# Substitutions in a minibinder against a DUF1735 domain-containing protein

The starting design is a 63-residue, three-helix minibinder set against loops and strands of a DUF1735 domain-containing protein from Chitinophagia.

Target: MKNYKILLVALPFMLIACSKGGDSPAPVTPPVVIVPEADIAFKIEIPASTEIDYTKIYGAIGGSQAINVNITSALPKDGVTIDVKVNKDVDNTSVFTNNITSTTAASNAITISSLSPGVLSTATVVVTSKTKSANTSTKTFKIAAK

Starting design: MKKKLEKTLKELFKINGFSEEEYKKQKKVYLKAFEGGDKESQEDLIELLEDWIEEYKEKKKKQ

Modelled complex:
């Protein structure tokens, strides 16, 4: 009964030392547990905490529209960028831009402005990880001022 | 529904003082968005434009 601890521990470690001949054993470090960064997911919400219908055209009173960009995935450790661009559908000319260069907040308020009455535009919202730039998510919706 | 959309757009763009050239351009992109939507989205677009026209008419009465 005294020897069961020694037998369980000793045998696996000696096999590693002999495998290649000529290589010094590296210092044993604890296993690094790598947790992959979550894929970015977000909702666009109009005030009242309601996700928009991305197939609908939104009418903005007074040429402006407050939105919330609500990140629903786990946030990247260095946070995200949020880029909002609104372009006219007729010719892709720019109406509005807003770039949040760094945020660690799940909820991010942005006010779209400079919309013209009756001019159909497309808002494009891009959320990108500052840790892994390939981790990005895009949503679009259509908007015009009333 | 397409005919109703075109009528509503024409009225709206007249109110906004769009030139015929600007109206033709905007009509094209609204029709594309309309035809790409489901029935509910199509009805919502027409309602949006009709509500806007009614708001403008109410403002004119109060002047």
């Amino acid at each position: 009964m005294k020897n069961y601890k020694i037998l369980l521990v000793a045998l696996p470690f000696m096999l590693i030392a002999c495998s290649k001949g000529g290589d010094s054993p590296a210092p044993v470090t604890p296993p690094v547990v790598i947790v992959p960064e979550a894929d970015i997911a977000f909702k666009i919400e109009i005030p009242a905490s309601t996700e928009i219908d991305y197939t609908k055209i939104y009418g903005a009173i007074g040429g402006s529209q407050a939105i919330n960009v609500n990140i629903t995935s786990a946030l990247p450790k260095d946070g995200v960028t949020i880029d909002v661009k609104v372009n006219k559908d007729v010719d892709n000319t720019s109406v509005f831009t807003n770039n949040i260069t760094s945020t660690t907040a799940a909820s991010n308020a942005i006010t779209i402005s400079s919309l013209s009455p009756g001019v159909l535009s497309t808002a494009t919202v891009v959320v990108t990880s500052k840790t892994k730039s390939a981790n990005t998510s895009t949503k679009t919706f259509k908007i015009a001022a009333k | 529904m397409k005919k109703k959309l075109e009528k509503t757009l024409k009225e709206l763009f007249k109110i906004n003082g769009f030139s015929e050239e600007e109206y033709k351009k905007q009509k094209k992109v609204y029709l594309k968005a309309f035809e790409g939507g489901d029935k509910e989205s199509q009805e919502d677009l027409i309602e949006l434009l009709e509500d806007w026209i009614e708001e403008y008419k109410e403002k004119k009465k109060k002047q």

All structures and changes in binding described here are computed predictions, untested by experiment.

Binder F13 and F18 rest against target G118. From helix 2, binder Q26 and Y30 hydrogen bond to the target backbone at L120 and G118, while V29 and A33 add packing. From helix 3, binder L45 and L48 meet target I57, S41 hydrogen bonds to target T55, and W52 and E55 engage target K146. Each trial modifies the running best, initially this design.

## 1. Positions 26 and 41

Changing Q to M at position 26 and S to M at position 41 greatly weakens predicted binding. No reliable bound arrangement emerges. Methionine lacks the amide and hydroxyl that bonded to the target's L120 backbone and T55, so either loss may contribute.

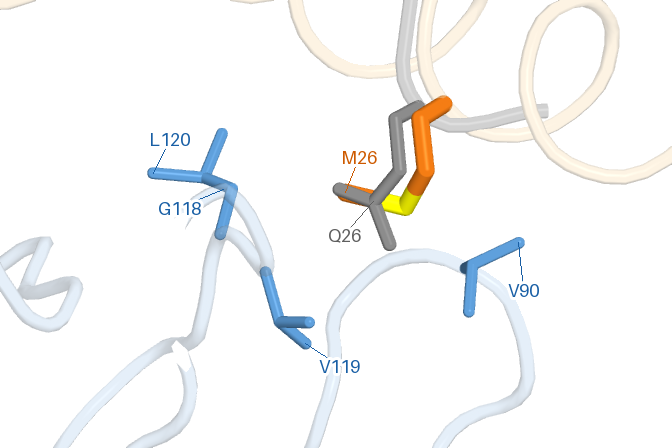
Q to M at position 26 near target V90, G118, V119 and L120, with the old side chain gray, the new one orange and target residues blue. Throughout, dashed lines are the polar contacts of just the one model drawn; only those that persist from model to model count as bonds in the text.

## 2. Positions 18 and 30

With F to W at position 18 and Y to K at position 30, predicted affinity decreases sharply. The binder's placement becomes uncertain. Lysine removes the ring that lay against target G118 and L120, and tryptophan may crowd the same glycine.

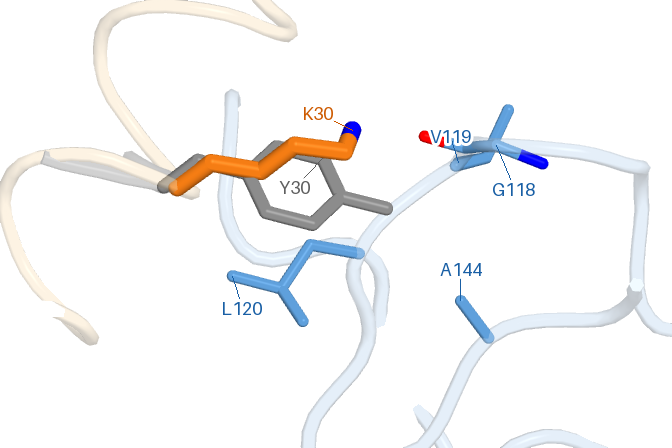
Y to K at position 30, overlaid on the earlier pose, near target G118, V119 and L120.

## 3. Positions 33 and 56

Substituting A to F at position 33 and Y to E at position 56 makes the modelled interaction much stronger. Alanine reached only target K142, whereas phenylalanine also covers target T55, K56 and I57, although binder S41 loses its hydrogen bond. Binder position 56 has no persistent contact before or after, making the added ring the likelier, though unisolated, cause. Both substitutions are carried forward.

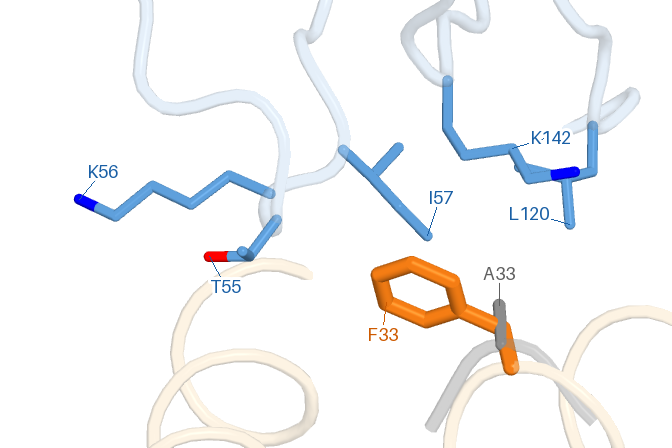
A to F at position 33 near target T55, K56, I57 and K142.

## 4. Positions 26 and 30

Predicted binding is far weaker after Q to P at position 26 and Y to F at position 30. The complex cannot be modelled reliably. Both side-chain groups that bonded to the target's G118 and L120 backbone are gone, and proline may also distort helix 2.

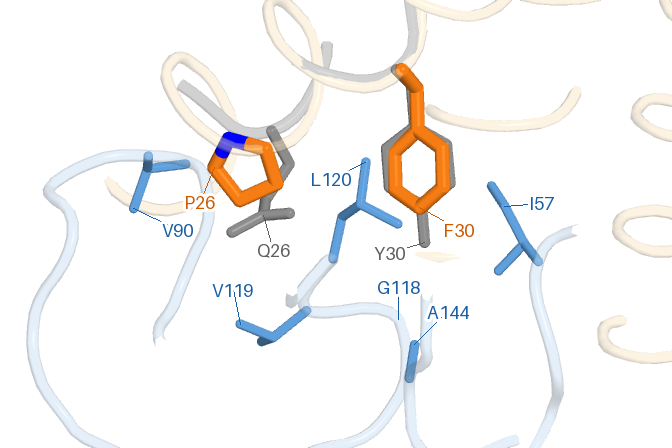
Q to P at position 26 and Y to F at position 30, overlaid on the earlier pose, near target G118, V119 and L120.

## 5. Positions 26 and 45

Combining Q to M at position 26 with L to A at position 45 causes a large decrease in predicted affinity. No dependable binding mode remains. Methionine again cannot replace the amide's bond to target L120, and alanine probably falls short of target I57.

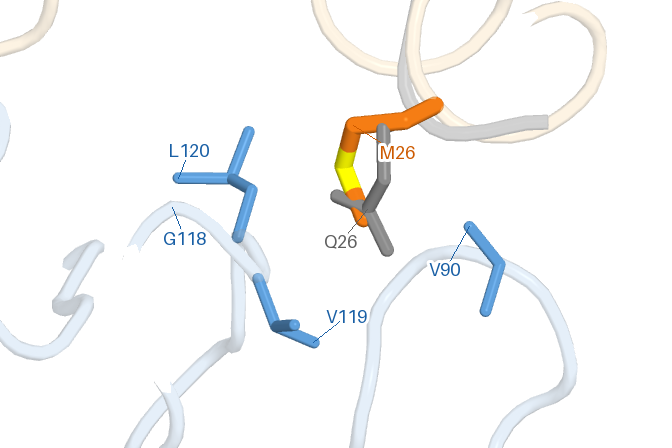
Q to M at position 26 near target V90, V119 and L120.

## 6. Positions 33 and 35

After F to L at position 33 and E to K at position 35, predicted affinity is essentially unchanged. Leucine keeps target I57 and K142 but gives up T55 and K56, suggesting that an aliphatic side chain can suffice. Binder position 35 stays off the interface. Neither substitution is retained.

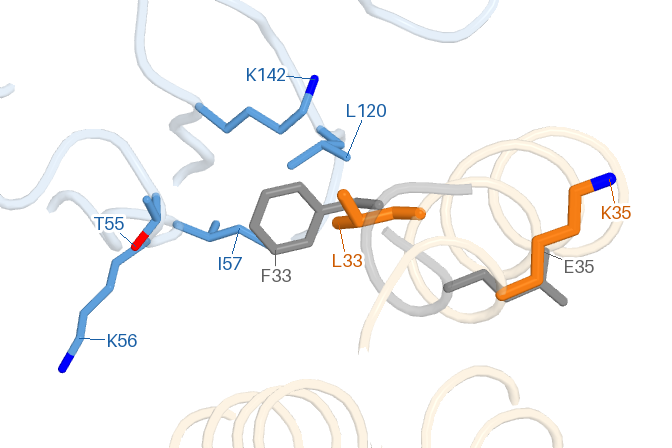
F to L at position 33 and E to K at position 35, with target T55, K56, I57 and K142.

## 7. Positions 12 and 26

The modelled interaction gets much weaker with L to A at position 12 and Q to V at position 26. Docking becomes uncertain. Valine has no side-chain donor or acceptor for the target's L120 backbone. Binder L12 had no stable target contact, but shortening it might loosen the fold.

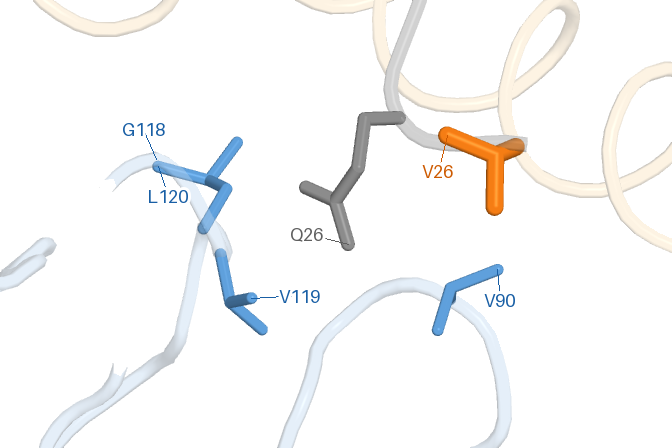
Q to V at position 26 near target V90, V119 and L120.

## 8. Positions 33 and 48

Pairing F to L at position 33 with L to Q at position 48 decreases predicted affinity. Binder position 48 trades nonpolar packing against target I57 for a hydrogen bond to its backbone. Since leucine at position 33 was tolerated in trial 6, this trade is the likelier cost.

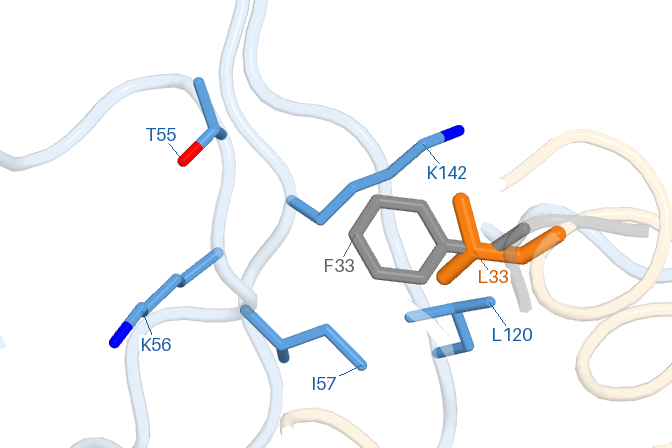
F to L at position 33 near target T55, K56, I57 and K142.

## 9. Positions 30 and 55

Predicted affinity decreases steeply with Y to F at position 30 and E to L at position 55. No clear bound position is found. Phenylalanine keeps the ring but lacks the hydroxyl that bonded to target G118, and leucine cannot form the salt bridge to target K146.

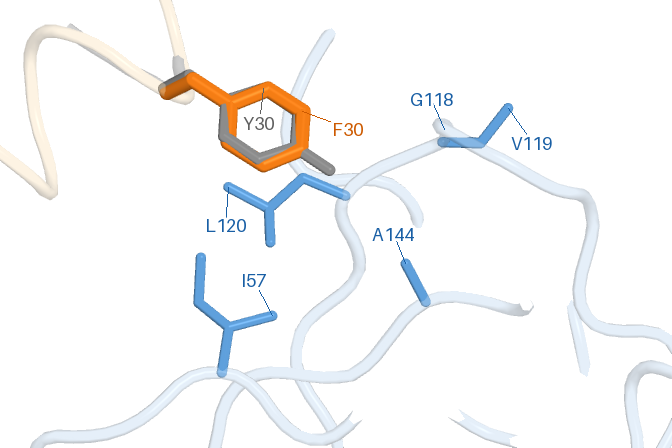
Y to F at position 30 near target I57, G118 and L120.

## 10. Positions 13 and 30

Introducing F to R at position 13 and Y to H at position 30 leaves predicted binding much weaker. The interface is no longer well defined. Arginine puts charge where a nonpolar ring met target G118. Histidine can hydrogen bond, but may be too short to reach that residue's backbone.

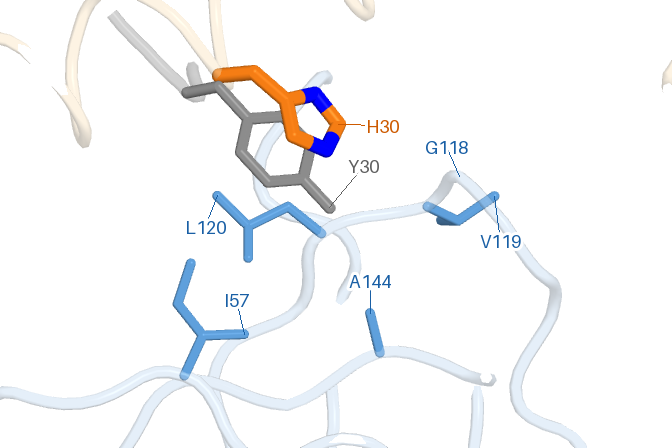
Y to H at position 30 near target I57, G118 and L120.

## 11. Positions 29 and 55

With V to N at position 29 and E to I at position 55, the modelled interaction gets far weaker. The binder has no convincing placement. Polar asparagine may suit target V90 and L120 poorly, while isoleucine removes the charge that paired with target K146.

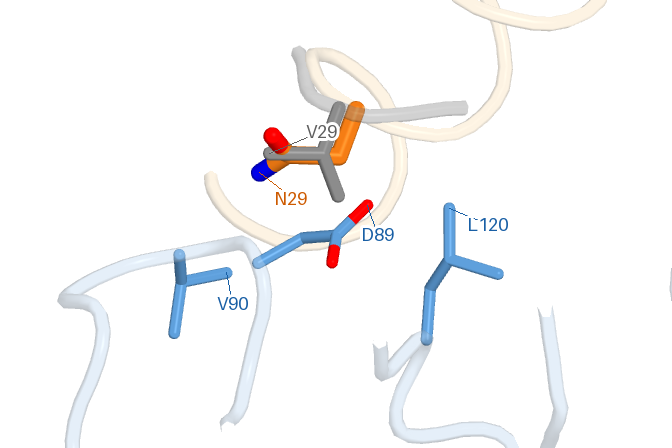
V to N at position 29 near target D89, V90 and L120.

## 12. Positions 13 and 16

Changing F to L at position 13 and N to L at position 16 increases predicted affinity. These helix 1 positions keep their partners, target G118 and P117 respectively, while binder W52 shifts from target G59 toward G118 and A145. Leucine may suit the nonpolar proline ring better than asparagine, though the contacts do not settle the cause. The pair joins the running best.

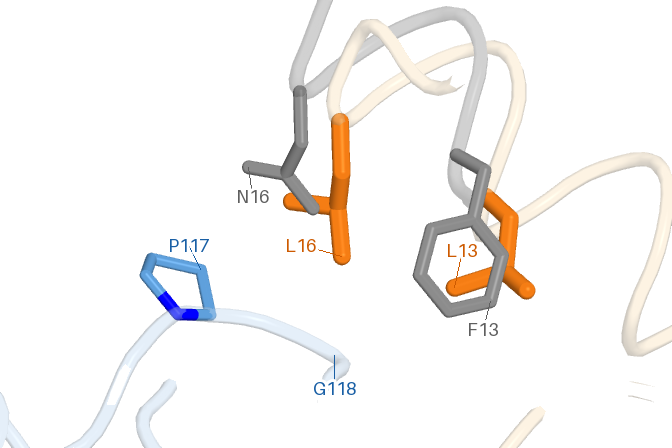
F to L at position 13 and N to L at position 16 near target P117 and G118.

## 13. Positions 16 and 45

Predicted binding is stronger with L to F at position 16 and L to I at position 45. Phenylalanine extends beyond target P117 to G118 and K146, and binder W52 moves against target G59 and A144. Isoleucine only grazes target T55 and I57, so the ring's wider coverage is the more plausible explanation. Both substitutions are kept.

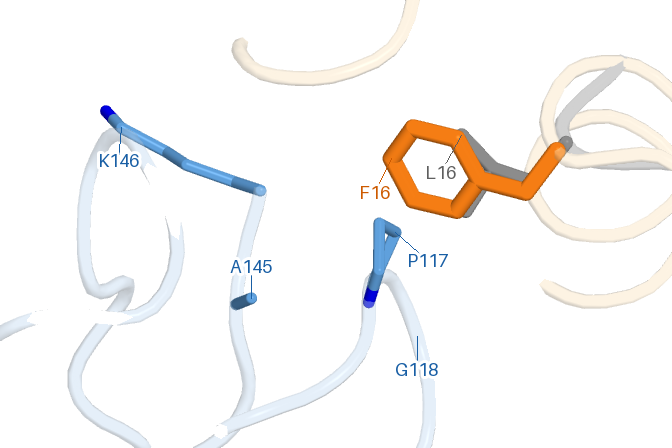
L to F at position 16 near target P117, G118 and K146.

## 14. Positions 16 and 26

Substituting F to W at position 16 and Q to F at position 26 greatly decreases predicted affinity. The bound structure becomes unreliable. Phenylalanine cannot reproduce glutamine's bond to target L120, and tryptophan may be too bulky beside target P117.

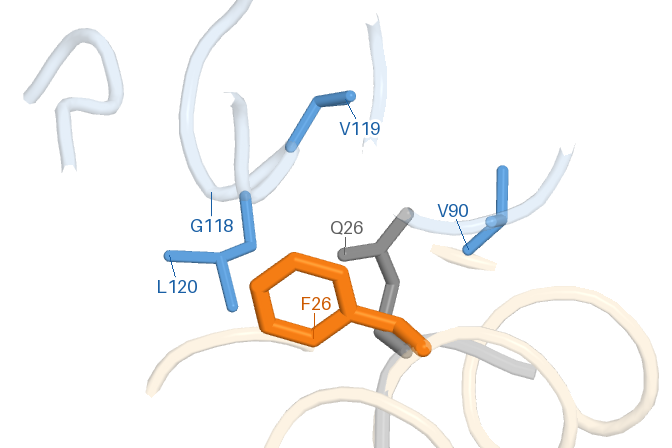
Q to F at position 26, overlaid on the earlier pose, near target V90, V119 and L120.

## 15. Positions 16 and 41

After F to I at position 16 and S to P at position 41, predicted binding is far weaker. Isoleucine keeps target P117 and G118 but misses K146. Proline removes the serine's bond to target T55, present again in the running best, and may disturb helix 3. Binder E40 bonds to that threonine instead, but binder L13 and L48 lose their packing, suggesting a shifted interface.

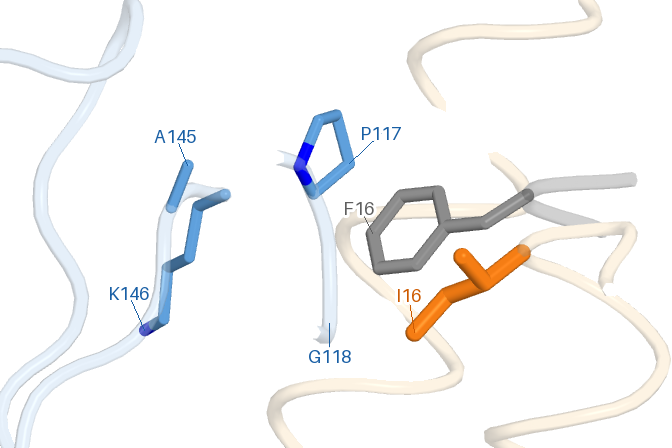
F to I at position 16 near target P117, G118 and K146.

## 16. Positions 30 and 45

The modelled interaction gets much weaker with Y to L at position 30 and I to V at position 45. No trustworthy complex forms. Binder I45 made only marginal contact, so the likelier cause is losing tyrosine's bond to target G118 and its ring against target I57 and L120.

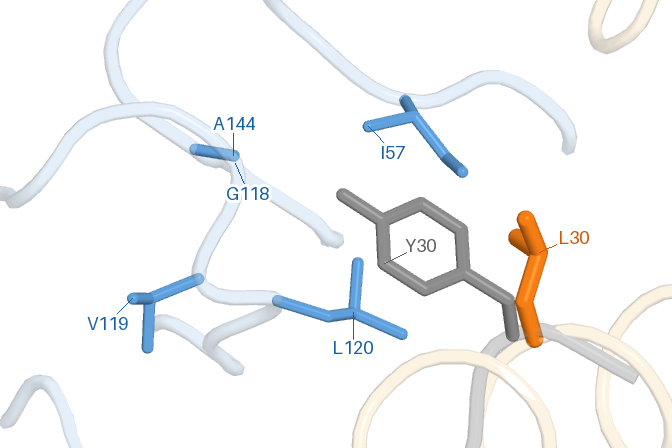
Y to L at position 30, overlaid on the earlier pose, near target I57, G118 and L120.

## 17. Positions 18 and 45

With F to Y at position 18 and I to T at position 45, predicted affinity stays about level. Tyrosine gains a hydrogen bond to the target's P117 backbone but loses packing against G118 and V119, changes that may cancel. Threonine only brushes target I57. Neither substitution is adopted.

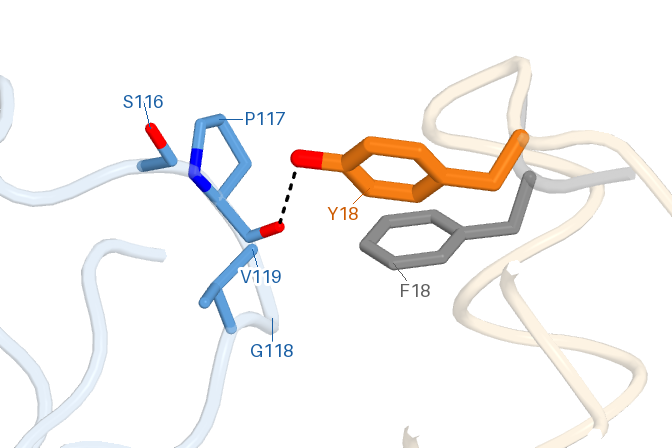
F to Y at position 18 near target P117, G118 and V119.

## The final design and what the target favors

The overall best comes from trial 13. It carries L13, F16, F33, I45 and E56, has a confidently modelled interface, and is predicted to bind far more strongly than the start.

Final design: MKKKLEKTLKELLKIFGFSEEEYKKQKKVYLKFFEGGDKESQEDIIELLEDWIEEEKEKKKKQ

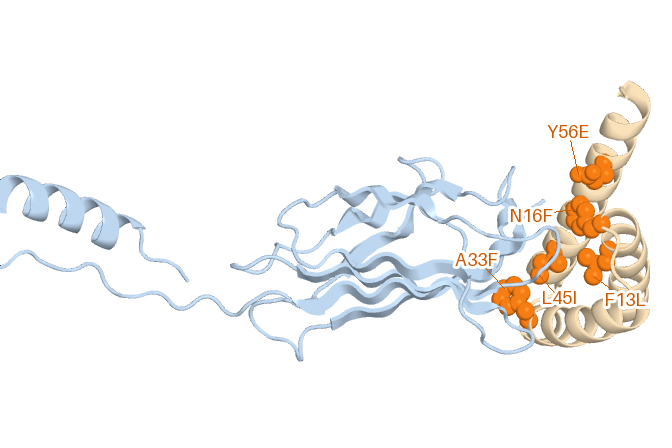
The final complex, with the target pale blue, the binder pale orange and side chains that differ from the start as orange spheres.

Because substitutions came in pairs, individual preferences are inferences. The predictions most consistently favor binder Q26 and Y30, whose side chains bond to the target backbone at L120 and G118. Every variant replacing either has much weaker predicted binding.

Around these, the predictions favor nonpolar packing: phenylalanine or leucine at binder position 33 and leucine at 48 against target I57, valine at 29 against target V90 and L120, and leucine at 13 with phenylalanine at 16 over target P117 and G118. Binder position 18 accepts phenylalanine or tyrosine, and 45 appears to tolerate threonine. Binder W52, never varied, packs beside target K146, where the predictions favor keeping the salt bridge from binder E55.

They argue against proline in the contacting helices, tryptophan at binder positions 16 or 18, and polar or charged side chains at 13, 29 or 48.